The site on putative protein P2, from Acyrthosiphon pisum secondary endosymbiont phage 1, posed a problem of mixed chemistry. Its helices and a short loop set leucines and alanines among glutamines, hydroxyl groups and a glutamate, so an antibody Fv had to cover nonpolar surface while compensating polar groups for the water they lost. All structures and outcomes described here came from interface predictions, and no affinity was measured.

Target sequence: MRIGIFKHLKEMNNWRKTVYKKSPIEIVQALLAQGLTQSEIEANTGIKQPSISRILTGKNKDPRISTMVALEKLYLELATNSFSTSRLNKSKAK

Starting Fv: VH: QVQLQESGPGLVKPSQTLSLTCSFSGFSLSTLGVGVGWIRQPSGKGLEWLAHIFWDDRKKYNPSLKSRLTISKDTSKNQVSLKITSVTAADTAVYFCARTSGTTPGFDSWGQGTLVTVSS VL: DIQMTQSTSSLSASVGDRVTITCRASQSVNGLLNWYQQKPGKAVKLLIYWTSKLESGVPSRFSGSGSGTDYTLTISSLQQEDFATYFCQQTNDRPYTFGQGTKLEIK

A model of the two together, with the target as the first chain:
């Protein structure tokens, strides 16, 4: 995912305020509220469902930086409407 | 003042296609995170989730019914449609549409429902 | 599919009582559990989302708790307007499944 796909400076500033300030639990909750399941988060990030569950339930309050980066990138893709329908369409077969 | 209203045929014959429309106001399907789902309730029974469409046109279906369901939206008309093919008596139910806001999960606003009876 | 079981189909209580309605999932739903109220002739109403978060406009006498597979809805002081059928719903995995409902009757 490219950070430079922001179409407007206002969108980039809002992304920084939203994603940068979110705790690990808040990022996972935001993804879920926007209609993803934990299995779909796994499919789009590679983070295993047990790891996502530990963040969501508060059992892992300090996930690895790579995990946080992957979750933040997915959130950005949804927030900028750059999340490819090809990813979601491929998972539709399930 | 979010409002949703279902409309449908009332009576459908077996083997035909059931078409339902959800018309809504007070929100837009262009809003980030927003979705509209369909849930049905046969008489005296529990609720069954059928389908869900999101602002980004993601479409999700109950796998047990997926081959018979088609959900679509017309954002400019504030409408969501559901088609169910090859209906049987088992499809007799009250059909609800309901919103998910995208900021909190769950179906936070529901229509009052429309009864569809499948009978010869 | 994740099965949601509300073992009590009907419950009677008096105004002022503390009432607890339970919901059990066939596997962990990781706190992604909602509660709804259904009254005859009215739209279904979201009460609680994600186990314990109160939806806007819902009276504070309603609360939720639980984890893993076991969840409860509590009404701390039952009011006349609370007679209804209550459904739990999990959103951990698709299809989103509902419990069969608990009808609360007020004496």
């Amino acid at each position: 995912m490219r950070i430079g796909i922001f179409k407007h400076l206002k969108e980039m500033n809002n992304w920084r305020k939203t994603v940068y300030k979110k705790s690990p639990i808040e990022i996972v909750q935001a993804l879920l509220a926007q209609g993803l399941t934990q299995s779909e988060i796994e499919a789009n990030t590679g983070i295993k469902q047990p790891s996502i569950s530990r963040i969501l339930t508060g059992k892992n309050k300090d996930p690895r930086i790579s995990t946080m980066v992957a979750l933040e990138k997915l959130y950005l893709e949804l927030a900028t409407n750059s999340f490819s329908t090809s990813r979601l369409n491929k998972s539709k077969a399930k | 003042q979010v409002q949703l209203q279902e409309s449908g045929p009332g009576l459908v014959k077996p083997s035909q296609t059931l078409s339902l429309t959800c018309s809504f106001s007070g929100f837009s399907l262009s809003t980030l995170g927003v979705g509209v789902g369909w849930i049905r309730q046969p008489s005296g029974k529990g609720l069954e989730w059928l389908a869900h469409i999101f602002w980004d046109d993601r479409k999700k279906y109950n796998p047990s019914l997926k081959s018979r369901l088609t959900i679509s939206k017309d954002t400019s008309k504030n409408q969501v449609s559901l088609k169910i093919t090859s209906v049987t008596a088992a499809d007799t139910a009250v059909y609800f549409c309901a919103r998910t806001s995208g900021t909190t999960p769950g179906f936070d606003s529901w229509g009052q429902g429309t009864l569809v009876t499948v009978s010869s | 599919d994740i099965q949601m079981t509300q073992s009590t189909s009907s419950l009677s209580a008096s105004v002022g009582d503390r009432v607890t309605i339970t919901c059990r999932a066939s596997q962990s739903v990781n706190g992604l559990l909602n509660w709804y109220q259904q009254k005859p002739g009215k739209a279904v109403k979201l009460l609680i989302y994600w186990t314990s978060k109160l939806e806007s406009g819902v009276p504070s006498r309603f609360s939720g708790s639980g984890s893993g597979t076991d969840y409860t809805l509590t009404i701390s002081s039952l009011q006349q307007e609370d007679f209804a059928t209550y459904f739990c719903q999990q959103t951990n995995d698709r299809p989103y499944t509902f419990g069969q409902g608990t009808k609360l009757e007020i004496k």

The prefixes H: and L: mark the binder's heavy and light chains, target residues carry no prefix, and numbering is sequential along each chain. Initially, CDR-H2 and CDR-L3 met the stretch from Q34 to E40, L:W50 lay against Q29 and A33, and H:L32 reached A79. This Fv was the first working design.

## Design 1: H:T104S/H:F107Y/L:T51A

H:T104 in CDR-H3 grazed A33, while H:F107 and the CDR-L2 residue L:T51 had no lasting target contact. The combination ranked lower and was dropped. H:S104 still grazed A33 and the other two stayed clear, but the pose shifted, separating L:N92 from Q38 and L:L32 from target L32. The swaps may have altered how the loops were supported.

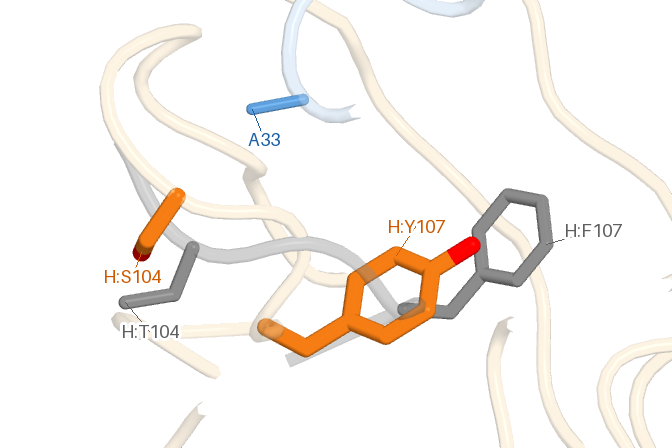
H:T104S/H:F107Y near A33, with old side chains gray, new ones orange and target residues blue. Throughout, dashed lines are the polar contacts of just the one model drawn; the discussion ignores those that don't recur across predictions.

## Design 2: L:N30D

In CDR-L1, L:N30 made only glancing contact with Q38, S53, L56 and T57. Aspartate ranked far higher and entered the working design. It hydrogen-bonded to Q38 and S53 and rested against T57. Because the two residues are nearly the same size, the gain probably came from the carboxylate, a strong acceptor for the target's amide and hydroxyl donors.

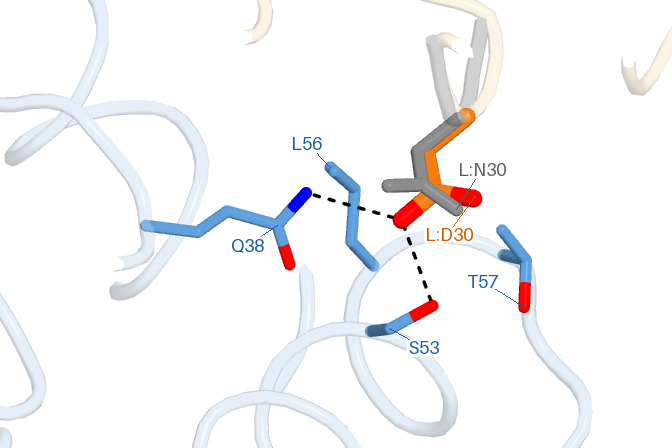
L:N30D with Q38, S53, L56 and T57.

## Design 3: H:Y61E/L:K53N/L:N92T

L:N92 in CDR-L3 hydrogen-bonded to Q38, L:K53 in CDR-L2 brushed Q29, and H:Y61 in CDR-H2 had no steady partner. Swapping all three was computed to be unfavorable. L:T92 merely skimmed T37 and Q38, and neither other new residue engaged the target. Threonine's shorter reach plausibly cost the Q38 bond, although its effect was not isolated.

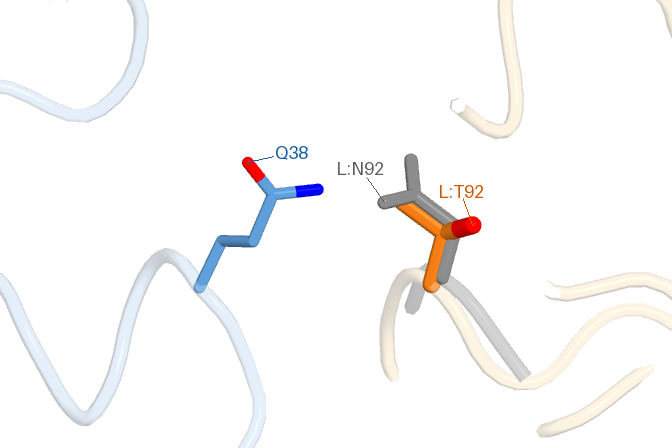
L:N92T beside Q38.

## Design 4: H:L32Y

The CDR-H1 leucine rested on A79. Tyrosine left the ranking about level and was not kept. It hydrogen-bonded to Q34 and spread over L78, A79 and S82, while H:R58 lost L88. The cost of burying a hydroxyl may have offset the wider contact.

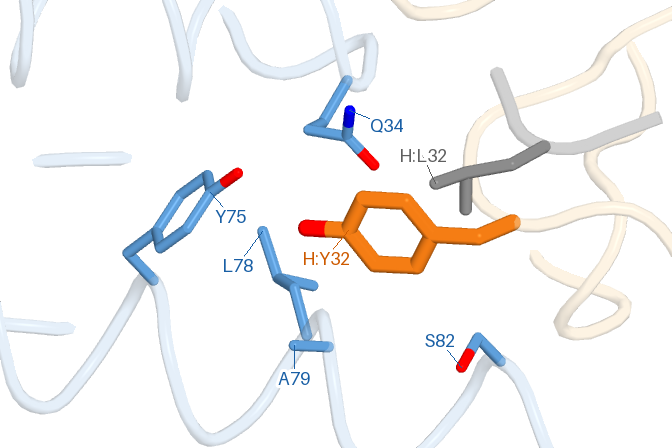
H:L32Y among Q34, Y75, L78, A79 and S82.

## Design 5: H:L32F/L:R94Y/L:Y96R

H:L32 still touched A79. In CDR-L3, L:R94 bonded to the G35 backbone, lay against T37 and formed a salt bridge with E40, while L:Y96 grazed G35. This design ranked higher, and all three swaps were carried forward.

H:F32 nestled among W15, Q34, Y75, L78 and A79. L:Y94 gave up the salt bridge but kept the backbone bond and covered G35 and T37, whereas L:R96 remained peripheral. The H:G102 backbone also gained a bond to Q34. Better aromatic packing was a plausible cause, but no single swap could be credited.

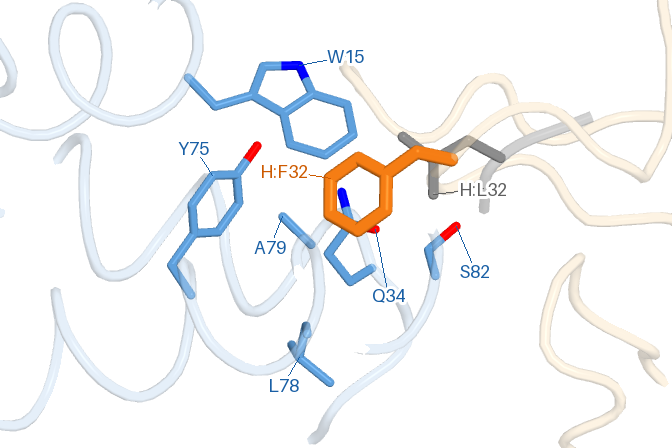
H:L32F with W15, Q34, Y75, L78 and A79.

## Design 6: H:K60R

H:K60 in CDR-H2 formed a salt bridge with E40. Arginine was computed to be roughly neutral, so lysine stayed. The guanidinium preserved the bridge and added bonds to the backbones of G35 and K94, suggesting that lysine already supplied what was useful here.

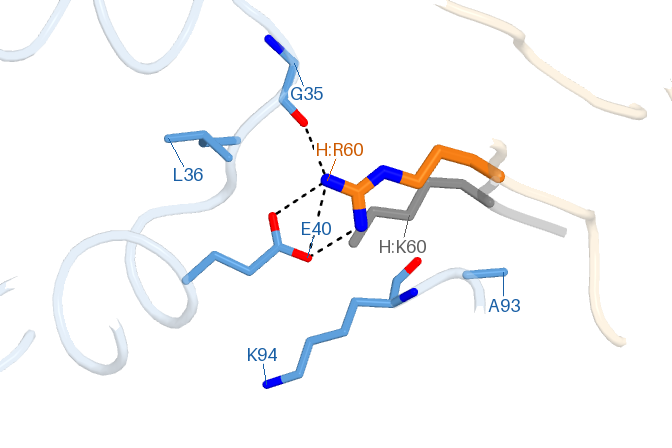
H:K60R near G35, E40 and K94.

## Design 7: L:S52D

L:S52 in CDR-L2 had no persistent contact with the target. The ranking hardly moved, and the swap was set aside. Aspartate found no partner either, its charge probably remaining in solvent.

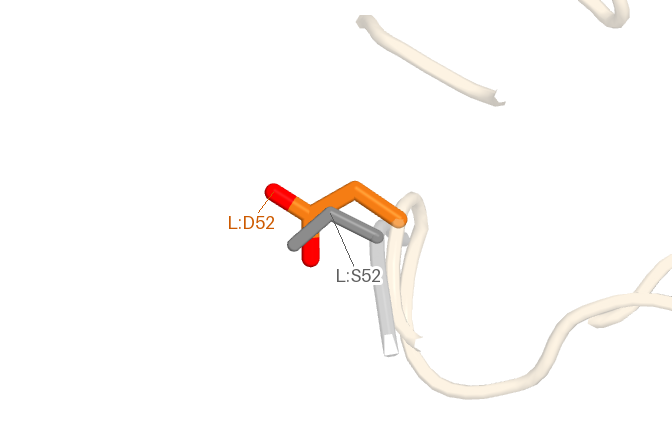
L:S52D, with no target residue close enough to draw.

## Design 8: H:K60R/H:T103E/L:S52D

The two preceding swaps, at the E40 bridge and outside the interface, were joined by one at H:T103, which brushed A33 from CDR-H3. Together they ranked alongside the working design without replacing it. H:R60 engaged E40 and the G35 backbone, H:E103 only brushed A33, and L:D52 stayed clear. Neither added carboxylate appeared to have a useful partner.

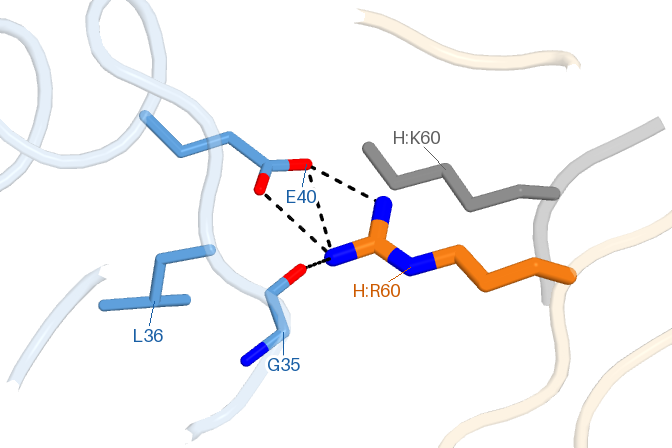
H:K60R beside G35, L36 and E40.

## Design 9: H:T104S

H:T104, in light contact with A33, was now swapped alone. The computed effect was negligible, and threonine was retained. Serine made the same faint contact, so the methyl group seemed dispensable. The setback in design 1 therefore more likely arose from H:F107Y, L:T51A or the combination.

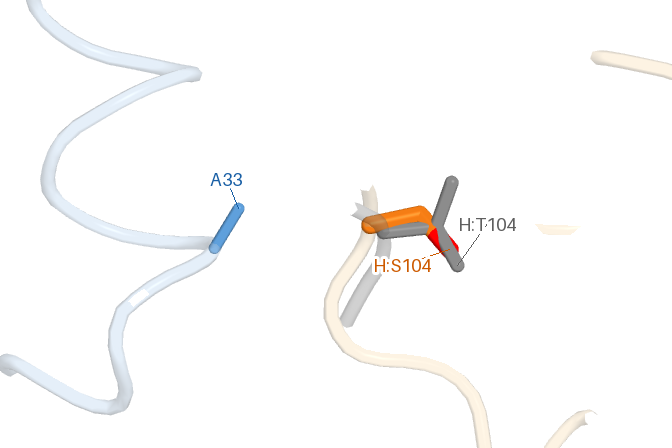
H:T104S next to A33.

## Design 10: H:F32L/L:D30L/L:R96H

H:F32 occupied the patch around Y75, L:D30 bonded to Q38 and S53, and L:R96 skimmed G35. Their replacement was computed to be strongly unfavorable. H:L32 touched L78, A79 and N81 but lost W15, Q34 and Y75, and L:H96 fell out of contact. L:L30 lay against S53, L56 and T57, but its side chain could form no hydrogen bonds. Given design 2, losing the carboxylate probably explained much of the decline.

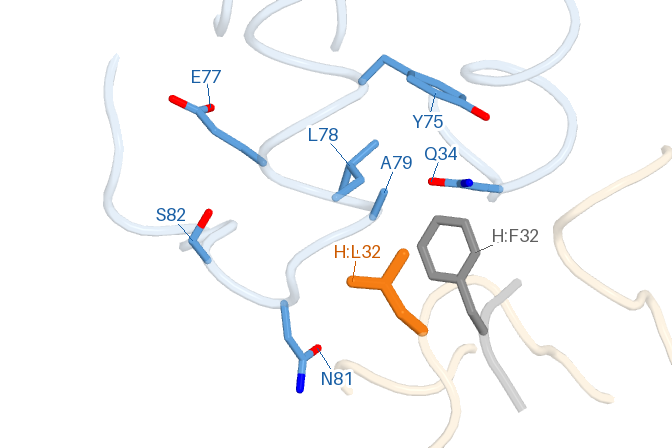
H:F32L with Q34, Y75, L78, A79 and N81.

## Design 11: H:F32Y/H:G102Q/L:R96Y

Q34 was held both by the H:F32 ring and by the H:G102 backbone in CDR-H3, while L:R96 lay at the edge of G35. The design ranked about the same and was not adopted. In a shifted pose, H:Y32 bonded to Q34 and the K90 and S91 backbones, H:Q102 bonded to the A30 backbone, and L:Y96 grazed G35. The new contacts may simply have balanced those surrendered.

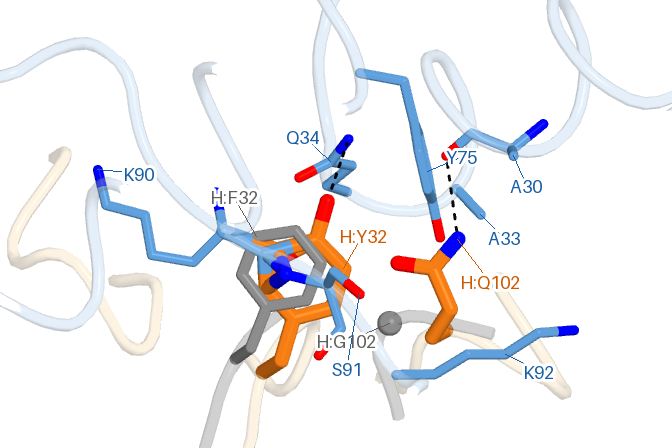
H:F32Y/H:G102Q near A30, Q34, K90, S91 and K92.

## Design 12: H:W55Q/L:W50Y/L:Y94L

H:W55 in CDR-H2 leaned on S82, L:W50 in CDR-L2 covered Q29 and A33, and L:Y94 engaged G35 and T37. The working design ranked higher than this variant and remained in place. H:Q55 bonded to S82 and L:Y50 to the Q29 backbone, but the latter no longer covered A33, and L:L94 kept only T37. The new polar contacts apparently did not repay the lost aromatic surface and G35 bond.

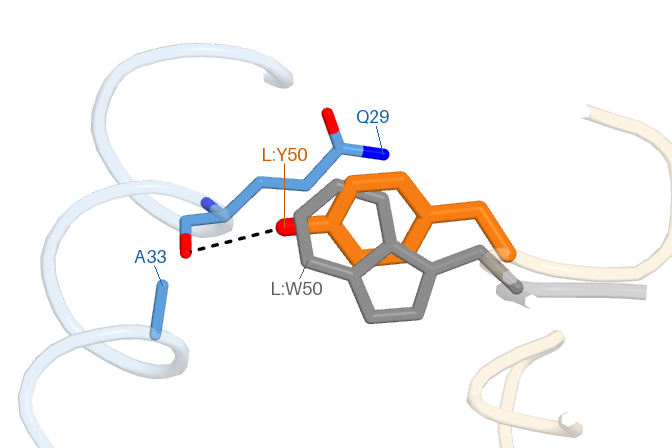
L:W50Y against Q29 and A33.

## Design 13: H:K60Y/L:D30S/L:R96F

Three charged residues were exchanged: H:K60, paired with E40; L:D30, bonded to Q38 and S53; and L:R96, near G35. The result ranked far lower. H:Y60 replaced the salt bridge with a hydrogen bond, L:S30 held Q38 alone, and L:F96 had no stable contact. Serine was probably too short to span Q38 and S53, though the lost ion pair may also have contributed.

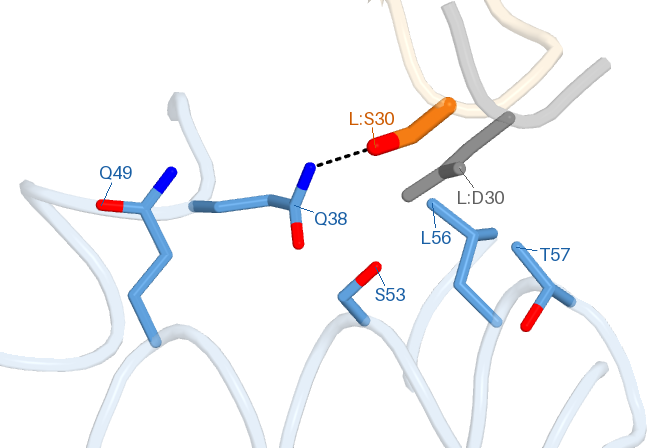
L:D30S with Q38, Q49, S53, L56 and T57.

## Design 14: H:T103S

H:T103 had only marginal contact with A33. Serine made no appreciable difference to the ranking and was not kept. It touched A33 just as lightly, consistent with a tolerant position at the rim.

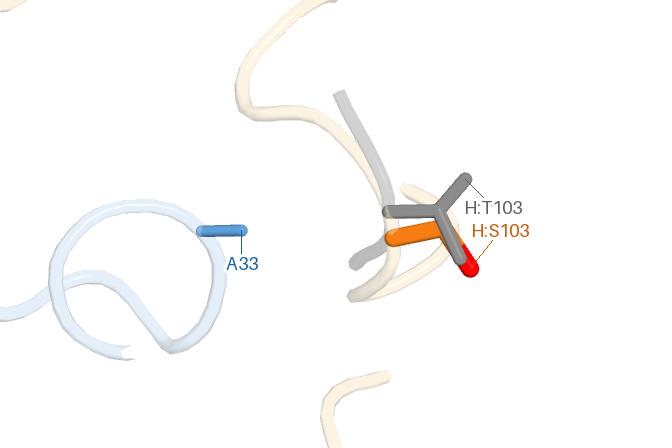
H:T103S beside A33.

## Design 15: L:L32V

L:L32 in CDR-L1 pressed against the target leucines L32 and L56. Valine was computed to be slightly favorable and joined the working design. It scarcely reached either leucine, but L:W50 now contacted target L32. The smaller side chain may have made room for the tryptophan, a tentative explanation for so small a gain.

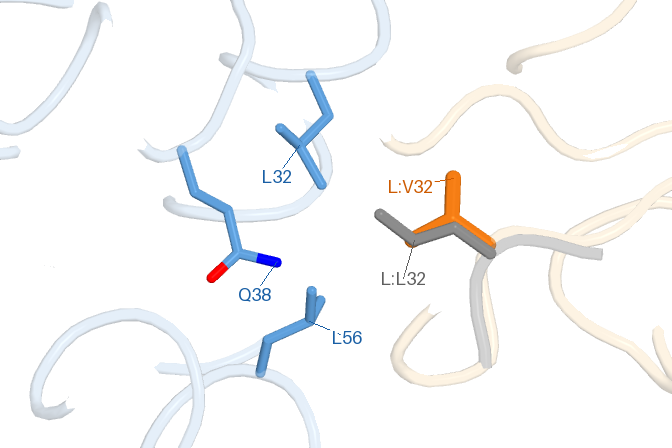
L:L32V with target residues L32, Q38 and L56.

## Design 16: H:F32H

H:F32 now lay against Q34, Y75, L78 and A79. With histidine the ranking was essentially unchanged, and phenylalanine stayed. H:H32 bonded to the A79 backbone and touched T80 and N81. H:G102 lost its bond to Q34, while H:F54 and H:W55 gained contact with that residue, perhaps in compensation.

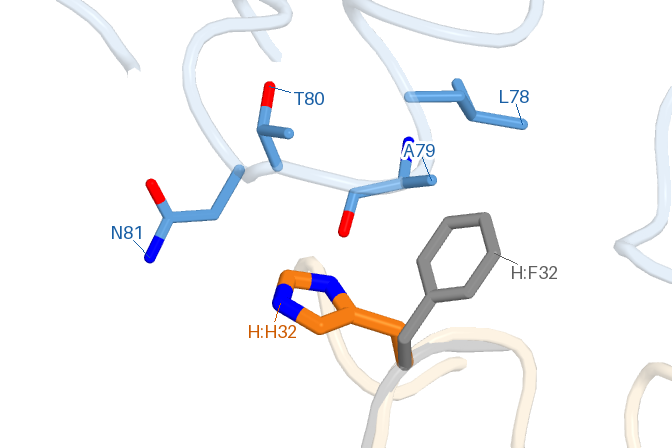
H:F32H near L78, A79, T80 and N81, with the old binder laid onto the new pose.

## The resulting interface

The best design overall was design 15, which carried H:L32F/L:N30D/L:L32V/L:R94Y/L:Y96R. It ranked far higher than the start, and its interface was predicted with confidence.

Final Fv: VH: QVQLQESGPGLVKPSQTLSLTCSFSGFSLSTFGVGVGWIRQPSGKGLEWLAHIFWDDRKKYNPSLKSRLTISKDTSKNQVSLKITSVTAADTAVYFCARTSGTTPGFDSWGQGTLVTVSS VL: DIQMTQSTSSLSASVGDRVTITCRASQSVDGVLNWYQQKPGKAVKLLIYWTSKLESGVPSRFSGSGSGTDYTLTISSLQQEDFATYFCQQTNDYPRTFGQGTKLEIK

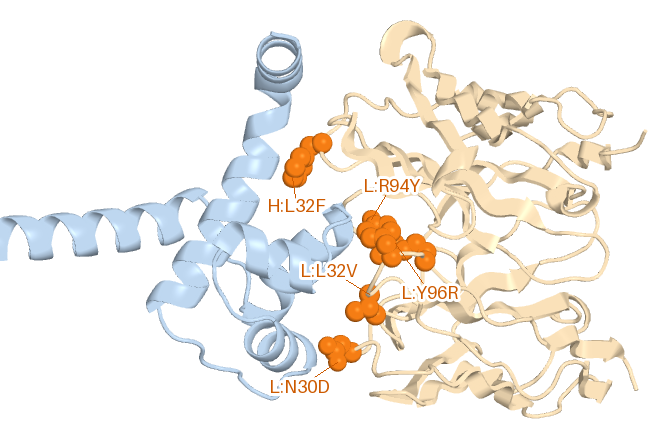
The final complex, with the target pale blue, the binder pale orange and side chains that differ from the start as orange spheres.

The predictions most clearly favored a short carboxylate, L:D30, accepting hydrogen bonds from both Q38 and S53. On evidence from combined swaps, they also favored the amide of L:N92 at Q38, the broad ring of L:W50 by Q29, and L:Y94 over G35 and T37. Lysine or arginine suited H:60 opposite E40, and valine was slightly preferred at L:32. Phenylalanine at H:32 covered the patch around Y75 and A79, although histidine ranked similarly. H:F54, H:W55, H:R58 and the H:G102 backbone completed the interface.

The changes to avoid, as judged from combinations that ranked lower, were replacing L:D30 with leucine or serine, giving up the bonds to Q38 or the charge facing E40, and shrinking several interface aromatics together. Extra contacts with the target's C-terminal tail brought no evident predicted benefit. Overall, the predictions favored well-matched polar partners for Q38, S53 and E40, with aromatic cover on the neighboring loop and helices.